Side-chain swaps in an antibody Fv against a ribonuclease P protein

The target was the ribonuclease P protein component from Alphaproteobacteria.

Target sequence: MSVRQPPVIQAPLIDRLTVRHQFLHVAQGRKASGRFVLLQANHPADVSGQSRSRIRFGLTASKKVGNAVTRNRARRRLRAAMLSLLPLHGRPGMDYVAVARTASVTADWTALLDELTALFLRLSSKSAHPTEPSPNAQA

Starting Fv, numbered sequentially along each chain: VH: QVQLVQSGAEVKKPGASVKVSCKASGYDFLLYSMEWVRQAPRQGLEWMGEIGYIRGSIRLNQKFKDRVTMTRDTSTSTVYMELSSLRSEDTAVYYCARSDLVIPFEYWGQGTLVTVSS VL: DIVMTQTPLSLSVTPGQPASISCRSSQSLDESGGVIFLYWYLHKPGQPPQLLIYEGSKRFSGVPDRFSGSGSGTDFTLKISRVEAEDVGVYYCMQGLDTTLTFGGGTKVEIK

This is the structural model for those sequences.
Amino acid sequence: MSVRQPPVIQAPLIDRLTVRHQFLHVAQGRKASGRFVLLQANHPADVSGQSRSRIRFGLTASKKVGNAVTRNRARRRLRAAMLSLLPLHGRPGMDYVAVARTASVTADWTALLDELTALFLRLSSKSAHPTEPSPNAQA
Amino acid sequence: QVQLVQSGAEVKKPGASVKVSCKASGYDFLLYSMEWVRQAPRQGLEWMGEIGYIRGSIRLNQKFKDRVTMTRDTSTSTVYMELSSLRSEDTAVYYCARSDLVIPFEYWGQGTLVTVSS
Amino acid sequence: DIVMTQTPLSLSVTPGQPASISCRSSQSLDESGGVIFLYWYLHKPGQPPQLLIYEGSKRFSGVPDRFSGSGSGTDFTLKISRVEAEDVGVYYCMQGLDTTLTFGGGTKVEIK
């Protein structure tokens, strides 16, 4: 891009992931799995191109979610949810991907936000593991 | 260790309400959901609804939507399920169960018998 | 809602013999990431239900290896390789895919 304006506002910088290798790299990082969403996170592969104040995210919805209309609905809902939660729970300098599951299309809005919040908190925990709850899971 | 301890058995008349409690311990209460499942005599298991996580979001089986209220007290790690306008068909054992984000009904309370007699 | 149909409704099994329980869902329970939203529970007399199998085939901690789950899509099976006296109870399949969770009707297992 030959023309850019510098950031002049105090709002967090939230951008989109746009290329396949970015998604593949994020998929190799940490993940937290829920009933509506699989949330993935990683440091960007290209650290020289990433601002410490920038958060980037991507959305995916496979054919198992439904037809193109249904997949677009799922992505639209996840985009709104991610944009609302990333300022509060996203770590500057991180890349995130939200992978829609079939149930996300019809999930209650508050329940979708609640799950995503819990997923963000699990990704930030030192003992976090997507499928390993606290020590009582293996009692 | 995970423990879910429910309130004791109740006998109610038709038209009344019942409020069952489920006290949780041994885990981070806000990172899991709590489910309510019941079993009427000679019947299978029936999911009633859930309450969780940070926001306390509620999902209800549509069958119960107008009669069930789920609440919680995060300071005591206790979940409540209130069923109103009781009918004889509501006689059942009511269970609370904790769900992992991935594994539903991972741990169960001991059950609470609610008897609705005319 | 997703309908879960179990067969048979009951089994009488000689101790030490195998048992097999079928569960069919009204729609596929497969999801992205290779996850299957199918679970098996055992409800023994006088006890709360207990988890046996999660994600179609994964054995929960402490569950004996005589229990195995298999299947994908809409057809699932729980097998008990050698039924023991403590295995008596009602077995339920359950789907976790839909926003409304639903159980199968149950399969009662008894010892002859």
């Amino acid at each position: 891009m030959s023309v850019r304006q510098p950031p002049v506002i105090q709002a967090p910088l939230i951008d989109r992931l746009t290329v396949r290798h970015q998604f593949l790299h994020v998929a190799q990082g940490r993940k937290a799995s829920g009933r509506f969403v699989l949330l993935q996170a990683n440091h960007p592969a290209d650290v020289s191109g990433q601002s410490r104040s920038r958060i980037r995210f991507g959305l995916t919805a496979s054919k198992k979610v439904g037809n193109a209309v249904t997949r677009n609905r799922a992505r639209r809902r996840l985009r709104a949810a991610m944009l609302s939660l990333l300022p509060l729970h996203g770590r500057p300098g991180m890349d995130y991907v939200a992978v829609a599951r079939t149930a996300s299309v019809t999930a209650d809005w508050t329940a979708l936000l609640d799950e995503l919040t819990a997923l963000f908190l699990r990704l930030s925990s030192k003992s976090a593991h997507p499928t390993e709850p606290s020590p009582n899971a293996q009692a | 260790q995970v423990q879910l301890v429910q309130s004791g058995a109740e006998v109610k008349k038709p038209g009344a309400s019942v409020k069952v409690s489920c006290k949780a311990s041994g885990y981070d209460f806000l990172l899991y959901s709590m489910e309510w499942v019941r079993q009427a005599p000679r019947q299978g298991l029936e999911w009633m609804g859930e309450i969780g996580y940070i926001r306390g979001s509620i999902r209800l089986n549509q069958k119960f939507k107008d009669r069930v209220t789920m609440t919680r007290d995060t300071s005591t790690s206790t979940v409540y399920m209130e069923l109103s306008s009781l009918r004889s068909e509501d006689t059942a054992v009511y269970y609370c169960a904790r769900s992992d984000l991935v594994i539903p009904f991972e741990y169960w309370g001991q059950g609470t018998l609610v008897t609705v007699s005319s | 809602d997703i309908v879960m149909t179990q067969t048979p409704l009951s089994l009488s099994v000689t101790p030490g013999q195998p048992a097999s329980i079928s569960c069919r869902s009204s729609q596929s329970l497969d999801e992205s990431g290779g996850v299957i939203f199918l679970y098996w529970y055992l409800h023994k007399p006088g006890q709360p239900p207990q988890l046996l199998i999660y994600e179609g085939s994964k054995r929960f901690s402490g569950v004996p290896d005589r229990f195995s789950g298999s299947g994908s899509g809409t057809d699932f099976t729980l097998k008990i390789s050698r039924v023991e006296a403590e295995d008596v109870g009602v077995y339920y399949c359950m789907q976790g895919l839909d926003t409304t969770l639903t159980f199968g009707g149950g399969t009662k297992v008894e010892i002859k």

All structures and effects on binding described here were computed, and none was tested by experiment.

1. Light-chain G96A gave a large predicted gain over the starting design. In CDR-L3, Gly96 had only grazed target Arg35, whereas alanine packed against it. The pose also shifted, bringing heavy-chain Tyr53 against target Glu115. The added methyl group may have filled a small gap or steadied a loop that glycine had left flexible. This variant became the reference, the design against which the next swap was judged.

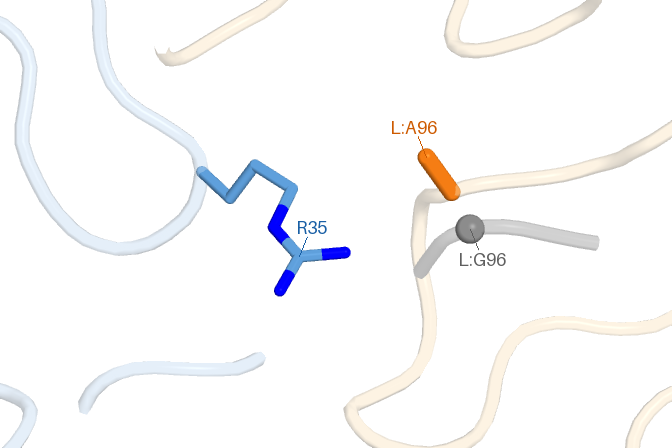
Light-chain G96A beside target Arg35, with the old side chain in gray, the new one in orange and the target in blue. Each close-up shows one of several predicted models, with close polar atoms joined by dashes; a bond that most other predictions lack is treated as absent in the text.

2. Light-chain F60V lowered predicted affinity. Neither residue at this CDR-L2 position held a steady contact with the target, so the effect was probably indirect. The pose moved, and heavy-chain Tyr53 lost its backbone hydrogen bond to target Asp114 and its packing against Glu115. Heavy-chain Arg55 gained a salt bridge to target Asp114 and a hydrogen bond to the Leu113 backbone, which apparently did not compensate. Phe60 was kept.

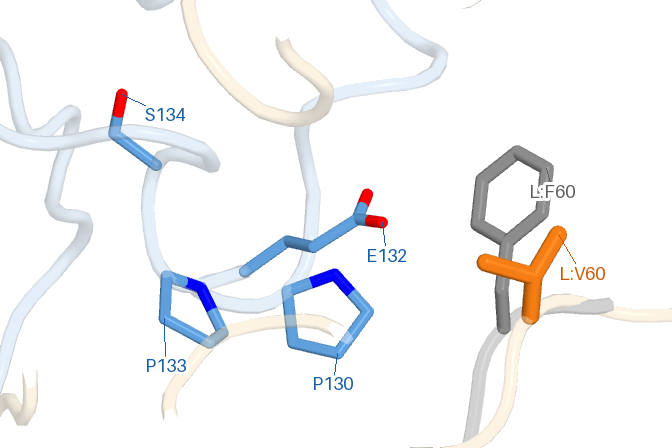
Light-chain F60V, shown with target Pro130, Glu132, Pro133 and Ser134.

3. Light-chain S61T was predicted to be neutral. Ser61, also in CDR-L2, had no lasting contact with the target, and threonine merely brushed target Gln138. Heavy-chain Tyr53 lost its backbone hydrogen bond to target Asp114, this time without evident cost. The reference was unchanged.

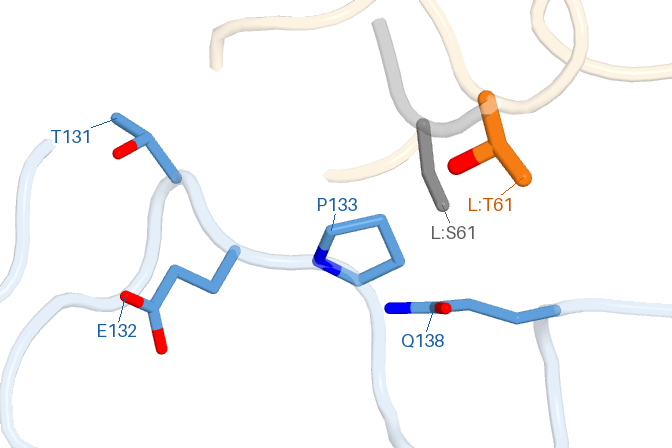
Light-chain S61T, shown with target Thr131, Glu132, Pro133 and Gln138.

4. With heavy-chain L101K, predicted affinity fell sharply. Leu101 in CDR-H3 had rested against target Leu119 and Arg122. The lysine variant could not be placed reliably on the target, so its contacts were unknown. A positive charge would plausibly be unwelcome between a nonpolar leucine and a like-charged arginine. The swap was dropped.

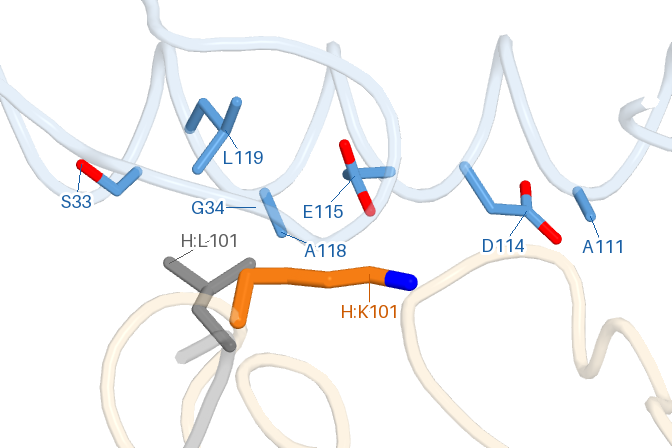
Heavy-chain L101K, with target residues including Gly34, Glu115, Ala118 and Leu119.

5. Heavy-chain R55K made the modelled interaction stronger. In CDR-H2, lysine kept arginine's packing against target Leu113 and Asp114 and its backbone hydrogen bond to Asp114, but gave up the contact with Thr110. Elsewhere, heavy-chain Ile54 settled against target Leu121, and light-chain Ser32 formed a hydrogen bond to the backbone of target Ala100. Since the charge was conserved, the slimmer tip of lysine may have let the Fv seat better. This variant became the reference.

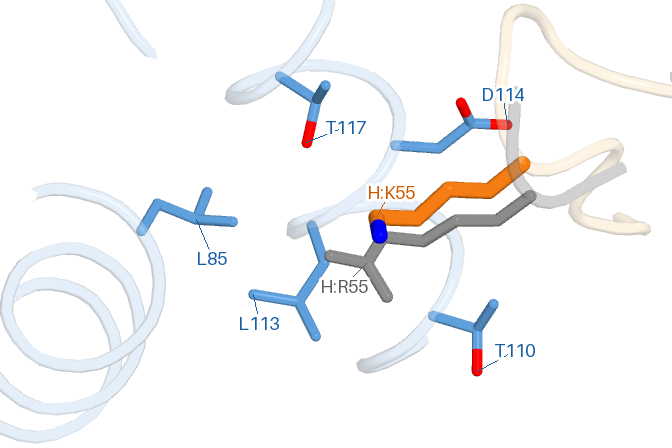
Heavy-chain R55K, shown with target Leu85, Thr110, Leu113, Asp114 and Thr117.

6. Light-chain L97R was predicted to be beneficial. Leu97 in CDR-L3 had scarcely reached target Thr102 and Ala103. Arginine, longer and able to donate hydrogen bonds, packed against target Thr102 and bonded both to it and to the Lys64 backbone. Target Arg35 also changed partners, leaving light-chain Ala96 and Asp98 for salt bridges with heavy-chain Glu35 and Glu50 and a hydrogen bond with heavy-chain Ser99. Both the direct bonds and this rearrangement may have contributed. The swap was carried into the reference.

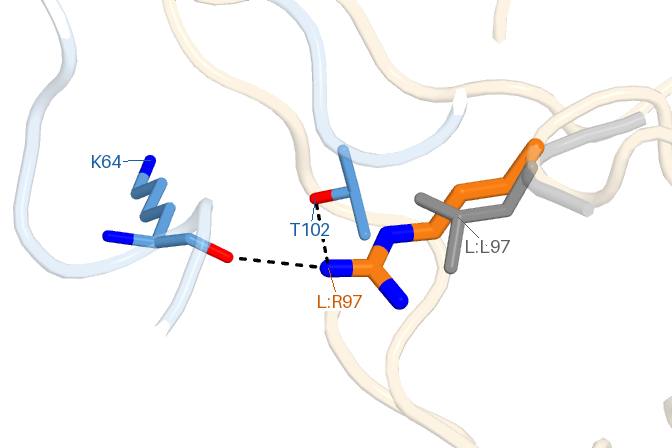
Light-chain L97R, shown with target Lys64 and Thr102.

7. Heavy-chain S57V produced a large predicted loss. Ser57 in CDR-H2 had lain against target Thr110, Ala111 and Asp114, hydrogen bonding to Asp114 through both backbone and side chain. Valine kept the packing and the backbone bond but had no hydroxyl to offer. Nearby, heavy-chain Gly56 lost its backbone bond to target Asp114, and heavy-chain Lys55 came away from target Leu113, suggesting that the branched side chain crowded the loop. The salt bridge from heavy-chain Glu35 to target Arg35 also broke. Serine stayed.

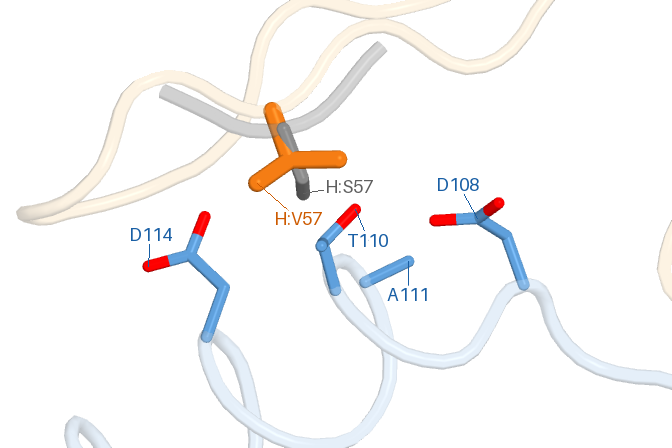
Heavy-chain S57V, shown with target Asp108, Thr110, Ala111 and Asp114.

8. The modelled interaction became much weaker with heavy-chain L101N. In the reference, Leu101 packed against target Gly34, Leu119 and Arg122 and made a backbone hydrogen bond to Arg35. Asparagine retained only the Gly34 contact, probably because its amide, though close to leucine in size, was a poor partner for nonpolar surface. The losses spread to heavy-chain Glu35, Tyr53 and Lys55, while heavy-chain Leu31 gained packing against target Leu121. The variant was set aside.

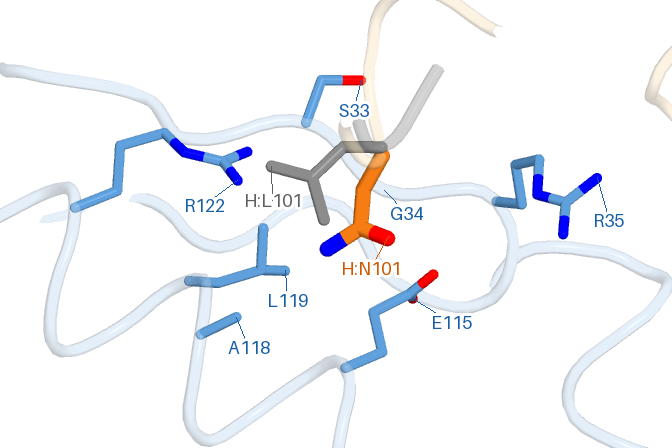
Heavy-chain L101N, with target residues including Gly34, Arg35, Leu119 and Arg122.

9. Heavy-chain S57T was predicted to be strongly deleterious. Threonine reproduced all of serine's contacts, including the side-chain hydrogen bond to target Asp114, so the local contacts did not explain the result. The losses appeared in CDR-H3, where heavy-chain Ser99 and Leu101 no longer hydrogen bonded to target Arg35 and heavy-chain Pro104 no longer packed against it. Taken with valine, this suggested that position 57 had little room for a branched side chain, even one with a hydroxyl. The reference stood.

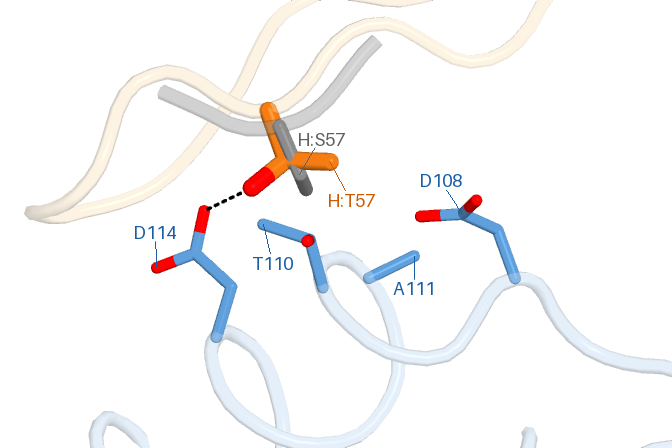
Heavy-chain S57T, shown with target Asp108, Thr110, Ala111 and Asp114.

10. Predicted affinity fell with heavy-chain R59F. Arg59 in CDR-H2 had packed against target Phe36 and Ala111 while sitting close to the like charge of target Arg35. Phenylalanine removed that apparent repulsion and packed against Arg35 and Phe36, but it lost Ala111 and the pose shifted. Heavy-chain Leu31 gained contacts along the target helix, while heavy-chain Glu35, Tyr53 and Ile54 lost interactions with target Arg35, Asp114 and Leu121, respectively. Relieving the local repulsion seemed to cost more elsewhere, and Arg59 was retained.

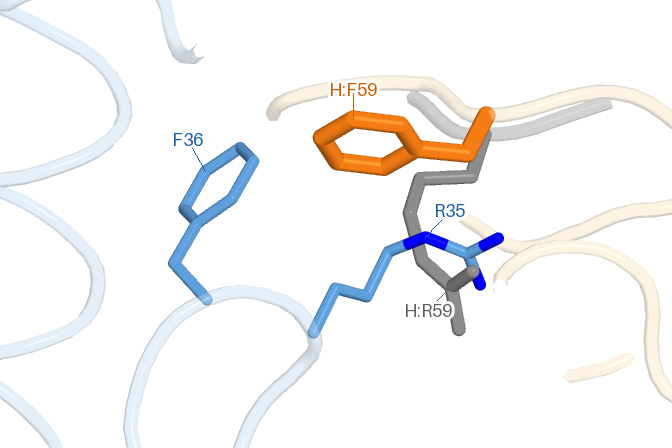
Heavy-chain R59F with target Arg35 and Phe36, the old binder laid onto the new pose.

11. Heavy-chain V102I left predicted affinity about where it was. Val102 in CDR-H3 had packed against target Ser33 and Gly34, and isoleucine kept those contacts while extending to Arg35. The site seemed to have room for the extra carbon but little use for it. The swap was not carried forward.

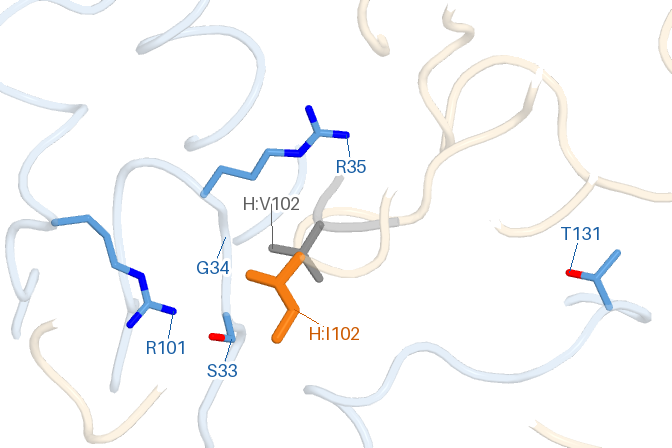
Heavy-chain V102I, shown with target Ser33, Gly34, Arg35, Arg101 and Thr131.

12. Heavy-chain I103R brought neither a predicted gain nor a loss. Ile103 in CDR-H3 had made no steady contact, and arginine only skimmed target Pro130, Thr131 and Glu132. Heavy-chain Leu101 gained packing against target Ala118, but it and heavy-chain Ser99 lost their hydrogen bonds to target Arg35, and heavy-chain Val102 left target Gly34. These changes may have roughly cancelled. The reference kept isoleucine.

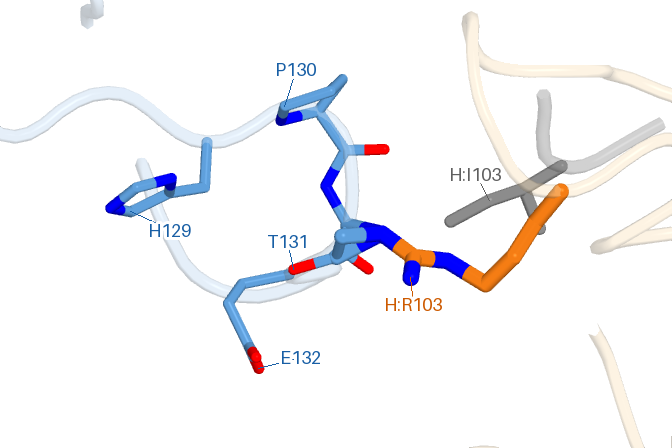
Heavy-chain I103R, shown with target His129, Pro130, Thr131 and Glu132.

13. The modelled interaction was essentially unchanged by heavy-chain Y32F. Both rings at this CDR-H1 position made only glancing contact with target Arg122, so the tyrosine hydroxyl appeared to contribute little. Tyr32 remained in the reference.

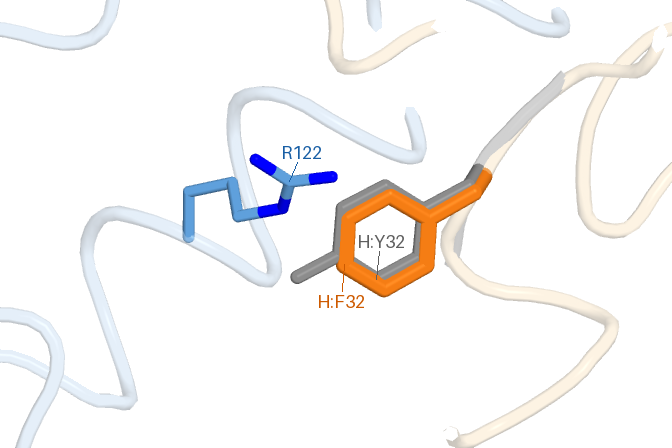
Heavy-chain Y32F, shown with target Arg122.

14. Heavy-chain L101T was predicted to be neutral. Threonine still packed against target Leu119, made a backbone-to-backbone hydrogen bond with Arg35 and added a hydrogen bond to the Ser33 backbone. Target Arg122 lost its contacts with this position and with heavy-chain Leu31 and Asp100, and heavy-chain Ser99 let go of target Arg35. The contrast with asparagine suggested that a polar group was acceptable here if nonpolar contact with target Leu119 survived. Leucine was kept.

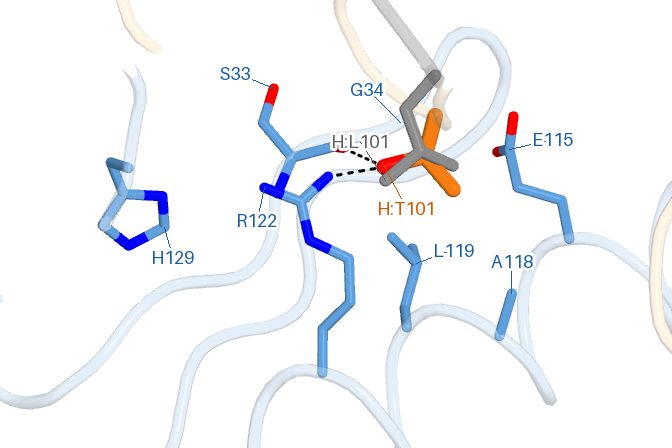
Heavy-chain L101T, with target residues including Ser33, Gly34, Leu119 and Arg122.

15. Predicted affinity held steady with light-chain T99V. Thr99 in CDR-L3 had packed against target Ala103 and Ala107, whereas valine reached only Ala103. Target Arg35 returned to light-chain Ala96 and Asp98, giving up its bonds to heavy-chain Glu35, Glu50 and Ser99. This hinted that its two arrangements were of similar worth. The reference did not change.

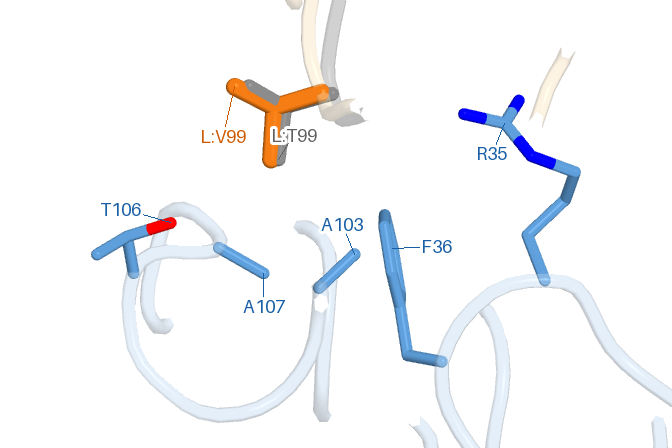
Light-chain T99V, shown with target Arg35, Phe36, Ala103, Thr106 and Ala107.

16. Heavy-chain S57D caused a large predicted loss. No dependable binding geometry emerged, so the new contacts could not be read. Because serine had hydrogen bonded to target Asp114, aspartate would probably have replaced that bond with repulsion between neighbouring negative charges. The swap was discarded.

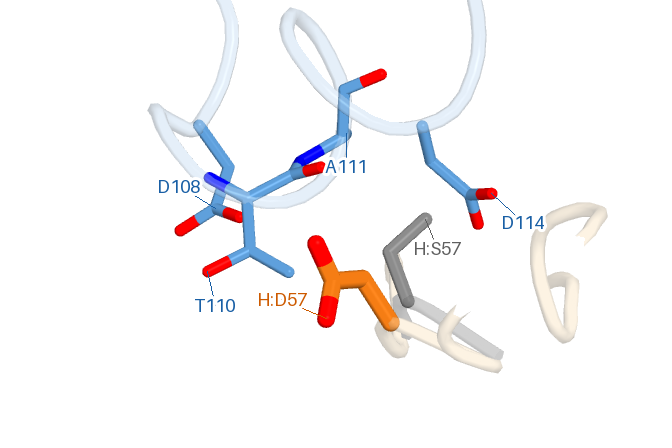
Heavy-chain S57D laid onto the earlier design's pose, with target Asp108, Thr110, Ala111 and Asp114.

The best design overall was variant 6, which combined light-chain G96A/L97R with heavy-chain R55K. Its interface was modelled with confidence, and it showed a large predicted gain over the start.

Final Fv: VH: QVQLVQSGAEVKKPGASVKVSCKASGYDFLLYSMEWVRQAPRQGLEWMGEIGYIKGSIRLNQKFKDRVTMTRDTSTSTVYMELSSLRSEDTAVYYCARSDLVIPFEYWGQGTLVTVSS VL: DIVMTQTPLSLSVTPGQPASISCRSSQSLDESGGVIFLYWYLHKPGQPPQLLIYEGSKRFSGVPDRFSGSGSGTDFTLKISRVEAEDVGVYYCMQARDTTLTFGGGTKVEIK

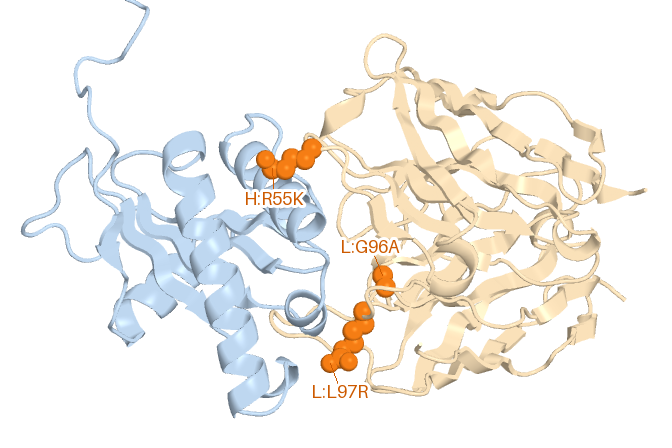
The whole final complex, with the target in pale blue, the binder in pale orange and the side chains of light-chain G96A/L97R and heavy-chain R55K as orange spheres.

The predictions favored a binder that held this target in three main places. At target Asp114, the backbone of heavy-chain residues 53 to 57 supplied hydrogen bonds. Position 57 did best as a small, unbranched serine, and lysine was preferred to arginine at 55. Around target Arg35, Leu119 and Arg122, heavy-chain Glu35, Glu50 and Asp100 paired with the arginines. Heavy-chain position 101 appeared to need a side chain that packed against target Leu119, as leucine and threonine both did. At target Arg101 and Thr102, light-chain Glu31, Ser32 and Phe37 provided hydrogen bonds and packing, and a long hydrogen-bond donor was favored at light-chain 97. Beside it, alanine was much preferred to glycine at 96, although its contact with target Arg35 did not persist in the final model.

The models argued against branched or acidic residues at heavy-chain 57 and against lysine or asparagine at heavy-chain 101. They also disfavored heavy-chain R59F and light-chain F60V, both of which shifted the pose. Swaps that made only glancing contact at the rim offered no predicted benefit.